Mutating a nanobody against a DUF3791 domain-containing protein from Oscillospiraceae

Target sequence: MSRETTEFVIYIINEVANTRGLYPSKVYKVMESTGCISKYLIPFYDVLHSMSSQSVVEDVLEYVTSRGESL

Starting nanobody, numbered sequentially along the chain: EVQLQASGGGLVQAGGSLRLSCAASGSGWRIGTAAWYRQSPGKERELVAKSALRVTEYADSVKGRFTISNDAAKNTVDLQMNSLKPEDTAVYYCNAELYNPFAPAGDFIDVWGQGTQVTVSS

Backbone model:
């Protein structure tokens, strides 16, 4: 995983945490366990990186909710 | 037993269209991220298109001609192939992450479908 992709993942974790009023560690744990990081953010970095952070946050929330978690 | 079933292949003339469909079987399993690959004789398998949520990506060789779409109601991922060329002749394979929203979080599997032959004649 490249430095740019790592920085993007960290950035999105913090954006979700800020949007939902949660600790980043909680957000990371849920995103990691549902596959949101390994199956969504990393493989689609080239497109997601160019989208608004708000759109990506909405996608993350939908991704984890569909897999039985909530943030 | 969870499986992916690819269908829709066939013989078509250059300039024609085909729609491939990849259906997930198994009660409770949903298609998450999905992709279509193809392999021509004597060549390595290559990515054609992939999708997750609202995001899609395509190989340069198929951009503007192929469209990947996910149909949650049918639990399928489809590949619409337009303006077909002889170079598109290959066995097409679907691959997807399957998940079960009623199982514990983190339960997902990668599954490959069987190939479906697409032949484009000049």
């Amino acid at each position: 995983m490249s430095r740019e992709t790592t920085e993007f993942v960290i950035y999105i974790i913090n954006e979700v945490a800020n949007t939902r009023g949660l600790y980043p560690s909680k957000v990371y744990k849920v995103m990691e366990s549902t596959g949101c990081i390994s199956k969504y953010l990393i493989p689609f970095y080239d497109v997601l990186h160019s989208m608004s952070s708000q759109s990506v946050v909405e996608d993350v929330l939908e991704y984890v909710t569909s897999r039985g978690e909530s943030l | 037993e969870v499986q992916l079933q690819a269908s829709g292949g066939g013989l078509v003339q250059a300039g024609g269209s085909l729609r491939l469909s990849c259906a997930a079987s198994g009660s409770g399993w949903r298609i998450g991220t999905a992709a279509w690959y193809r392999q021509s004789p004597g060549k390595e398998r290559e990515l054609v298109a992939k999708s997750a949520l609202r995001v899609t990506e395509y190989a340069d060789s198929v951009k503007g001609r192929f469209t990947i779409s996910n149909d949650a109601a049918k639990n399928t991922v489809d590949l619409q192939m337009n303006s077909l060329k002889p170079e598109d002749t290959a066995v097409y394979y679907c691959n997807a992450e399957l998940y079960n929203p009623f199982a514990p979080a983190g339960d997902f599997i990668d599954v490959w479908g069987q190939g479906t032959q697409v032949t484009v004649s000049s």

All structures and binding outcomes here come from prediction, and none has been measured.

Round 1. The starting design is the first reference, and Y99P and P101V alter its CDR3. Y99 packs against the target's S66 and R67, while P101 grazes S66 and G68. Swap in this pair and the nanobody ends up a weaker predicted binder. Neither new residue keeps a steady contact, and the binder's T33 and A105 lose their packing on the target's K39 and E69. Moving a proline may reshape the loop, in addition to the loss of the aromatic ring.

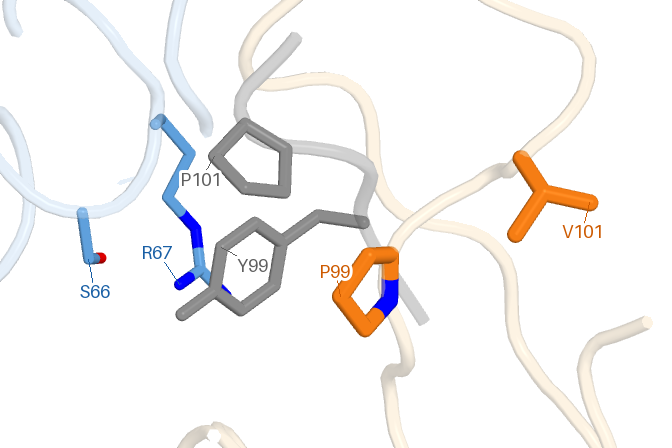
Y99P and P101V near the target's S66 and R67, with old side chains in gray, new ones in orange and target residues in blue. Only one of the repeated predictions is pictured each time, with dashes for its possible hydrogen bonds; the discussion ignores those that don't recur across predictions.

Round 2. G32D in CDR1 accompanies V55I and E57A in CDR2. G32 brushes the target's R67, V55 rests on Y40, F44 and V47, and E57 lies on F44 and V47, near the like-charged D46. The variant is predicted to be strongly affinity-lowering. D32 forms a salt bridge with R67 and I55 reaches L48, but A57 gives up V47. In the binder's CDR3, F108 gains R67, while E97 loses its hydrogen bond to the target's Y63, and Y99 and A105 lose S66 and E69. The new contacts seem to come at the expense of the loop's existing fit.

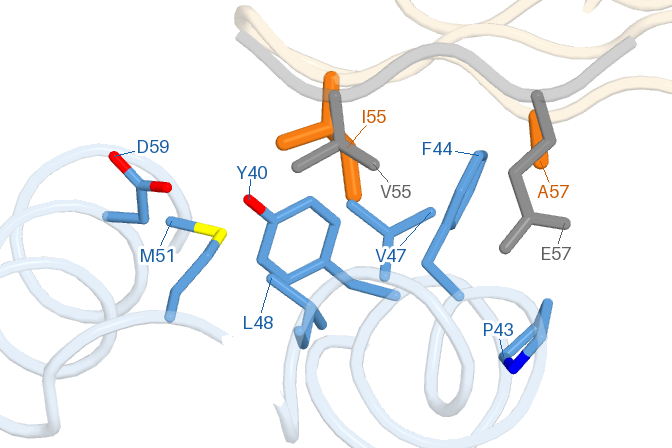
V55I and E57A beside the target's Y40, F44, V47 and L48.

Round 3. The mutations are T56I, Y99H and F108A. T56 only skims the target's V47, Y99 lies on S66 and R67, and F108 covers T34, G35 and K39. In this variant, the binder's modelled hold on the target is much weaker. I56 remains marginal, H99 keeps only R67, and A108 has no steady partner. Losing the phenyl ring is a plausible cause, since a methyl group cannot cover the same surface, although the mutations are not tested separately.

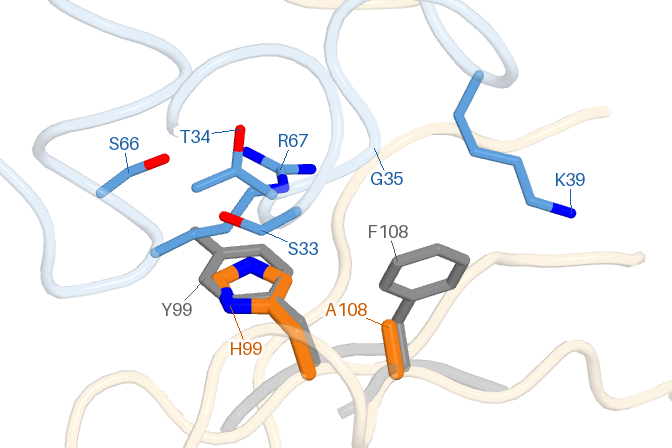
Y99H and F108A with the target's T34, G35, K39, S66 and R67.

Round 4. T33S falls in CDR1 and S51V in CDR2. The binder's T33 packs on the target's K39, and S51 lies just within reach of F44. With these swapped in, the nanobody is predicted to be a stronger binder, and it becomes the reference. The new serine touches K39, F44 and R67 only lightly, and V51 still just reaches F44. The contacts do not explain the gain, though valine's preference for β-strands might help support CDR2.

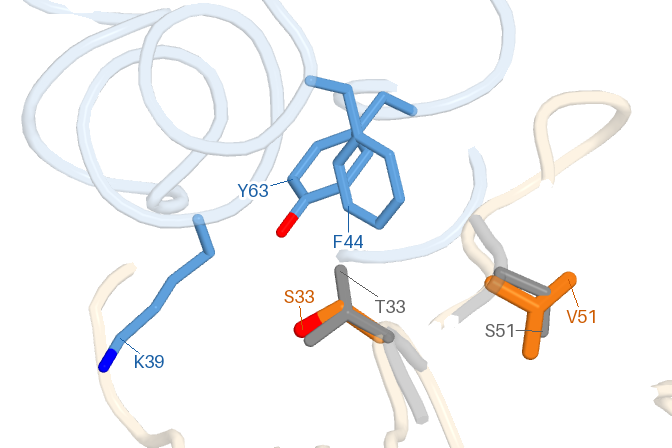
T33S and S51V near the target's K39, F44 and Y63.

Round 5. L53Q in CDR2 is paired with E97P in CDR3. L53 nestles among the target's Y40, D59, E62 and Y63. E97 lies against K39, hydrogen-bonds to Y63 and forms a salt bridge with R67. The computed effect of the pair is strongly affinity-lowering. Q53 keeps both tyrosines and hydrogen-bonds to the backbone of D59, but P97 retains only K39. The binder's R54 also loses a hydrogen bond to the backbone of the target's S55. Both the missing charge pair and a polar amide in place of leucine could contribute.

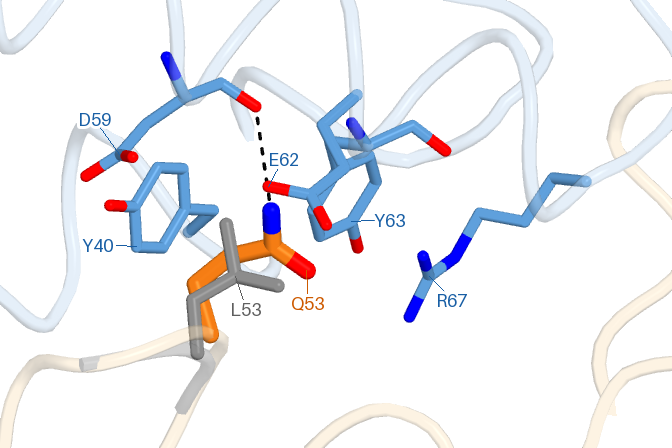
L53Q among the target's Y40, D59, E62 and Y63.

Round 6. A103R and P104R replace neighbouring CDR3 residues, neither in steady contact with the target. In the double variant, the binder's predicted hold is essentially unchanged, and the reference stays. Neither arginine finds a lasting partner. This part of the loop probably faces solvent, where long charged side chains are easily accommodated.

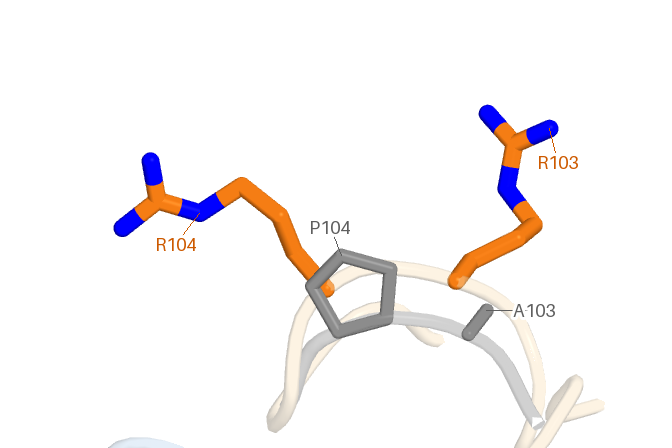
A103R and P104R, with no target residue close enough to be drawn.

Round 7. S33G, E97K and A103S are made together. The binder's S33 brushes the target's K39, F44 and R67, E97 engages K39, Y63 and R67, and A103 has no steady partner. Swap these in and the expected result is a far weaker binder. The nanobody docks differently, with K97 against the target's V47, G33 grazing that same residue and S103 still free. Charge reversal is a likely reason, because in the original pose a lysine at 97 would face the positive K39 and R67.

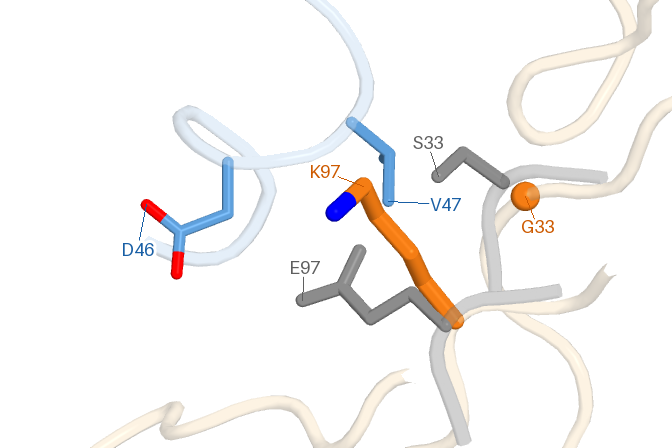
E97K and S33G near the target's D46 and V47, with the reference laid onto the variant's pose.

Round 8. G32W is combined with Y99H. The binder's G32 lightly touches the target's R67, against which Y99 packs. The variant is modelled as sharply affinity-lowering. W32 settles on S66, and H99 merely grazes it. The binder's E57 gains hydrogen bonds to the backbone of the target's D46 and V47, but E97 loses K39 and Y63, and A105 loses E69. As with aspartate in round 2, a side chain at 32 may crowd CDR3, though histidine may also be a poor substitute for Y99.

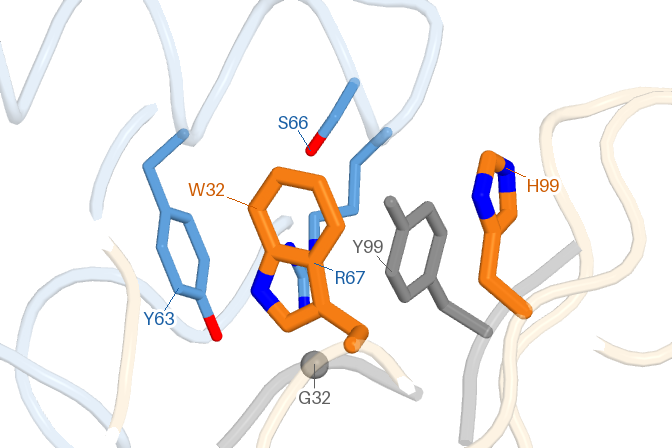
G32W and Y99H beside the target's Y63, S66 and R67.

Round 9. The mutations are E57M and P104R. E57 rests on the target's F44 and V47 with its charge close to D46, while P104 makes no steady contact. In this variant, the binder's computed hold is stronger, and both mutations enter the reference. M57 keeps F44 and V47 and also packs on D46, whereas R104 stays unengaged. Since P104R was part of the neutral round 6, methionine is the likelier source of the gain. It removes the like charge while keeping the reach that alanine lacked in round 2.

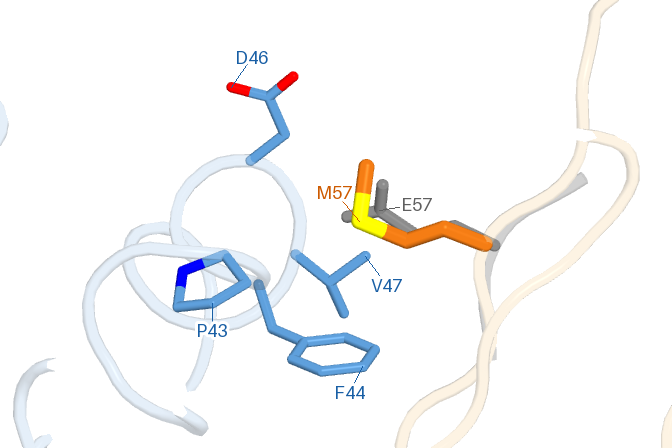
E57M against the target's P43, F44, D46 and V47.

Round 10. L53F comes with P101G. L53 sits among the target's Y40, D59, E62 and Y63, and P101 skims S66, R67 and G68. Swapping in the pair gives a much weaker predicted binder. F53 touches the same residues as leucine, and G101 has no steady contact. The binder's R54 gains a salt bridge with the target's E62 but loses its bond to S55, and E97 loses its bond to Y63. The larger ring may displace its neighbours, or glycine may loosen CDR3.

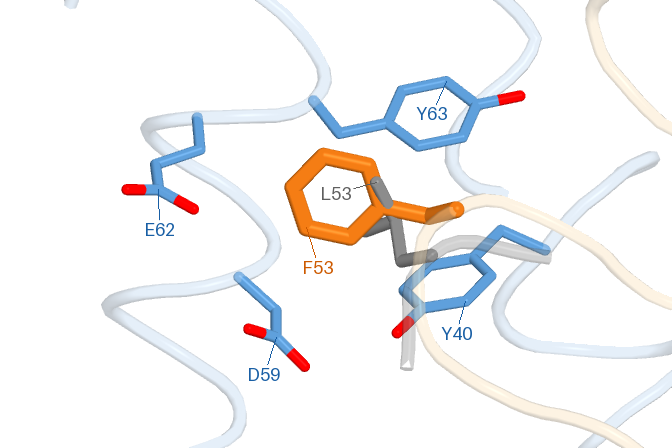
L53F among the target's Y40, D59, E62 and Y63.

Round 11. W29R in CDR1 joins E97D and I109P in CDR3. Of the old residues, only E97 steadily contacts the target, at K39, Y63 and R67. The variant is predicted to be affinity-enhancing and becomes the reference. D97 keeps K39 and the R67 salt bridge but not the Y63 hydrogen bond, and R29 and P109 make no steady contact. The binder's S33 now packs on the target's K39 and hydrogen-bonds to its backbone, while A105 gains T34. A shorter acid or a stiffer loop may allow this closer fit, but no single mutation can be credited.

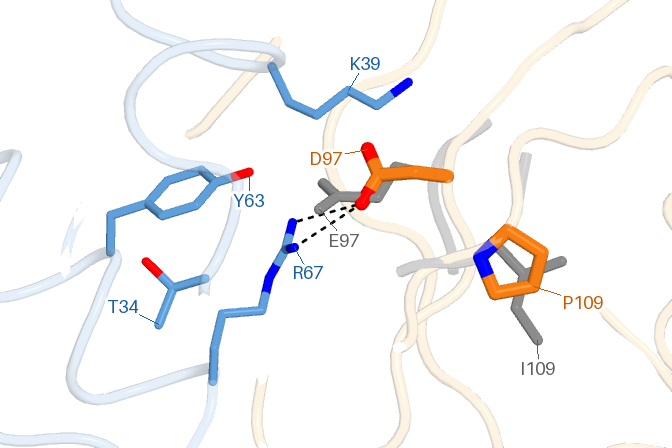
E97D and I109P with the target's T34, K39, Y63 and R67.

Round 12. L53T is paired with P101Y. L53 contacts the target's Y40, D59, E62 and Y63, while P101 just reaches S66. In this variant, the binder's predicted hold is far weaker. Y101 packs on S66 and G68, but T53 retains only Y40. The binder's R54 and A105 also lose the target's S55 and T34, respectively. Threonine appears too short to fill leucine's place, though losing the proline may matter too.

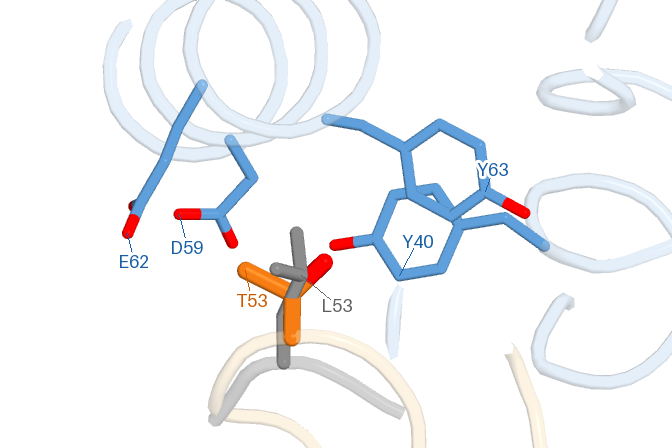
L53T beside the target's Y40, D59, E62 and Y63.

Round 13. The mutations are K50F, D97N and F108W. K50, in CDR2, hydrogen-bonds to the backbone of the target's P43 and lies on F44. D97 engages K39 and R67, and F108 covers T34, G35 and K39. Swap in all three and the nanobody is expected to bind far more weakly. No reliable docking arrangement emerges, so the new contacts are unknown. Phenylalanine cannot donate lysine's side-chain hydrogen bond, asparagine is uncharged and tryptophan is bulkier, and any of these could be responsible.

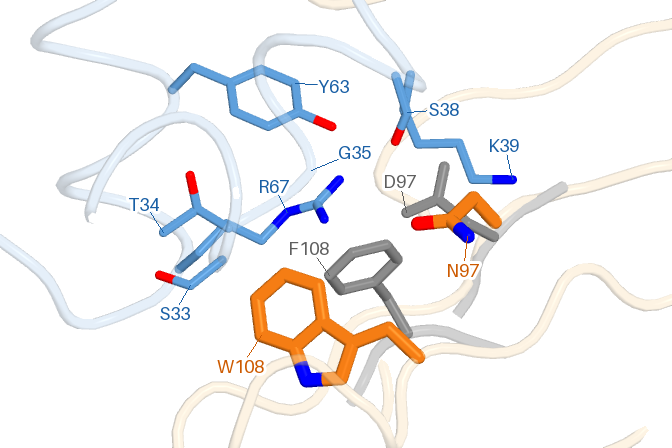
F108W and D97N, laid onto the reference pose, near the target's T34, G35, K39 and R67.

Round 14. R54K, D97N and Y99W are introduced. R54 forms a salt bridge with the target's D59 and a hydrogen bond to the S55 backbone. D97 lies on K39 and pairs with R67, on which Y99 packs. The combination is computed to be strongly affinity-lowering. W99 keeps R67, but K54 has no steady contact and N97 keeps only K39. The binder's S33 and A105 also lose packing on the target's K39 and T34. The lost salt bridges probably matter, and lysine's charge alone does not seem to replace arginine's branched hydrogen-bonding group.

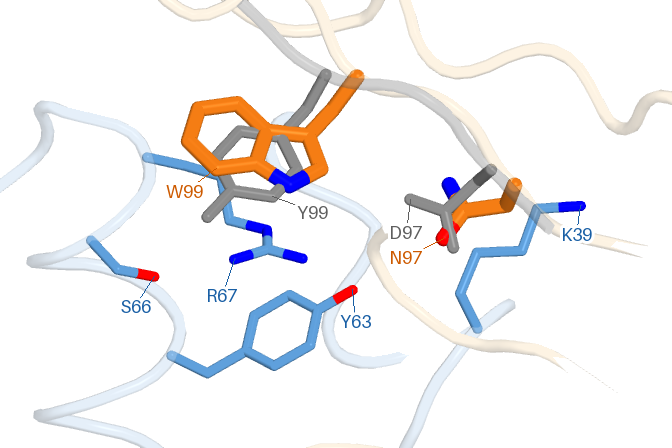
D97N and Y99W with the target's K39, Y63, S66 and R67.

Round 15. V51I is combined with G106R in CDR3. V51 grazes the target's F44, and G106 makes a backbone-to-backbone hydrogen bond with the target's S33. In this variant, the binder's modelled hold is about the same, so the reference is kept. I51 remains peripheral. R106 preserves the backbone bond, packs on that serine and adds a salt bridge with the target's E32. Such a pair, if exposed to water, may gain little over the solvation it gives up.

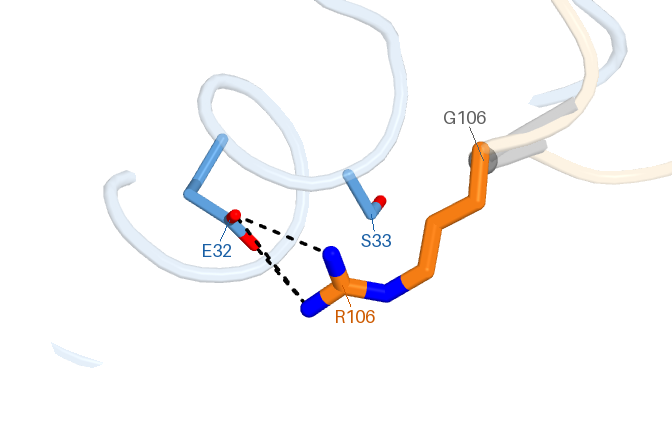
G106R beside the target's E32 and S33.

Round 16. The mutations are R54S, V55I and F108V. R54 engages the target's S55 and D59, V55 rests on Y40, F44 and V47, and F108 lies across T34, G35 and K39. With these swapped in, the nanobody is a far weaker predicted binder. I55 extends to L48 and M51, but S54 has no steady partner and V108 only brushes K39. Any benefit from isoleucine is probably outweighed by the loss of the salt bridge and the aromatic packing.

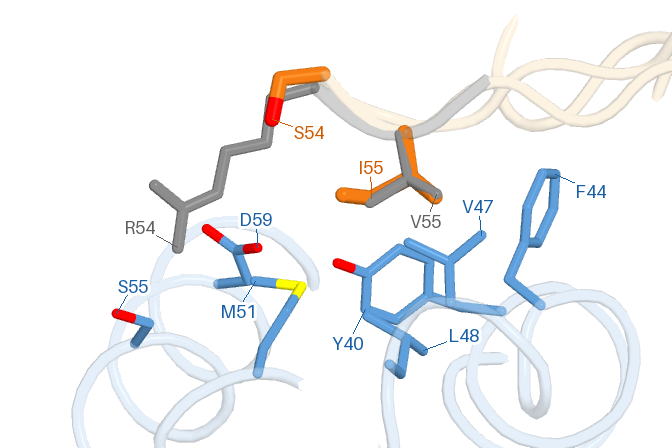
V55I and R54S with the target's Y40, F44, V47, L48, M51, S55 and D59.

The best design is the reference from round 11, carrying W29R, T33S, S51V, E57M, E97D, P104R and I109P. It has a confidently modelled interface and is predicted to bind far better than the starting nanobody.

Final sequence: EVQLQASGGGLVQAGGSLRLSCAASGSGRRIGSAAWYRQSPGKERELVAKVALRVTMYADSVKGRFTISNDAAKNTVDLQMNSLKPEDTAVYYCNADLYNPFARAGDFPDVWGQGTQVTVSS

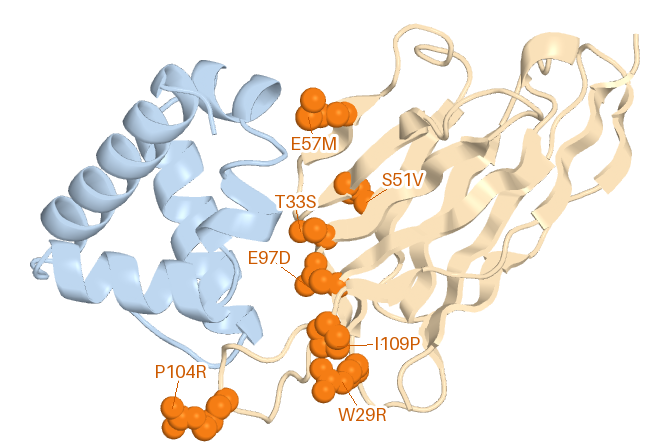
The final complex, with the target in pale blue, the binder in pale orange and the side chains that differ from the start as orange spheres.

The predictions favor a binder whose CDR2 covers the target's Y40, F44 and V47 with nonpolar side chains, here A52, V55 and M57, with no negative charge beside the target's D46. Leucine suits position 53, against the target's Y40 and Y63, where polar, shorter and larger replacements all appear in poorer variants. Around this patch, the binder's K50 bonds to the backbone of the target's P43, and its R54 engages S55 and D59.

In CDR3, the predictions favor an acid at 97 facing the target's K39 and R67, tyrosine at 99 against R67, and phenylalanine at 108 over T34, G35 and K39. The binder's A105 and the backbone at 106 meet the target around its S33, while serine at the binder's own position 33 reaches the backbone of K39. The binder's positions 103, 104 and 106 tolerate arginine.

The changes to avoid are neutralizing or reversing the charge at 97, replacing R54 or Y99, shrinking F108, adding a side chain at G32 and removing P101. Each was tested alongside other mutations, so these cautions remain inferences. Throughout, added contacts do not improve predicted binding when established ones are lost in exchange.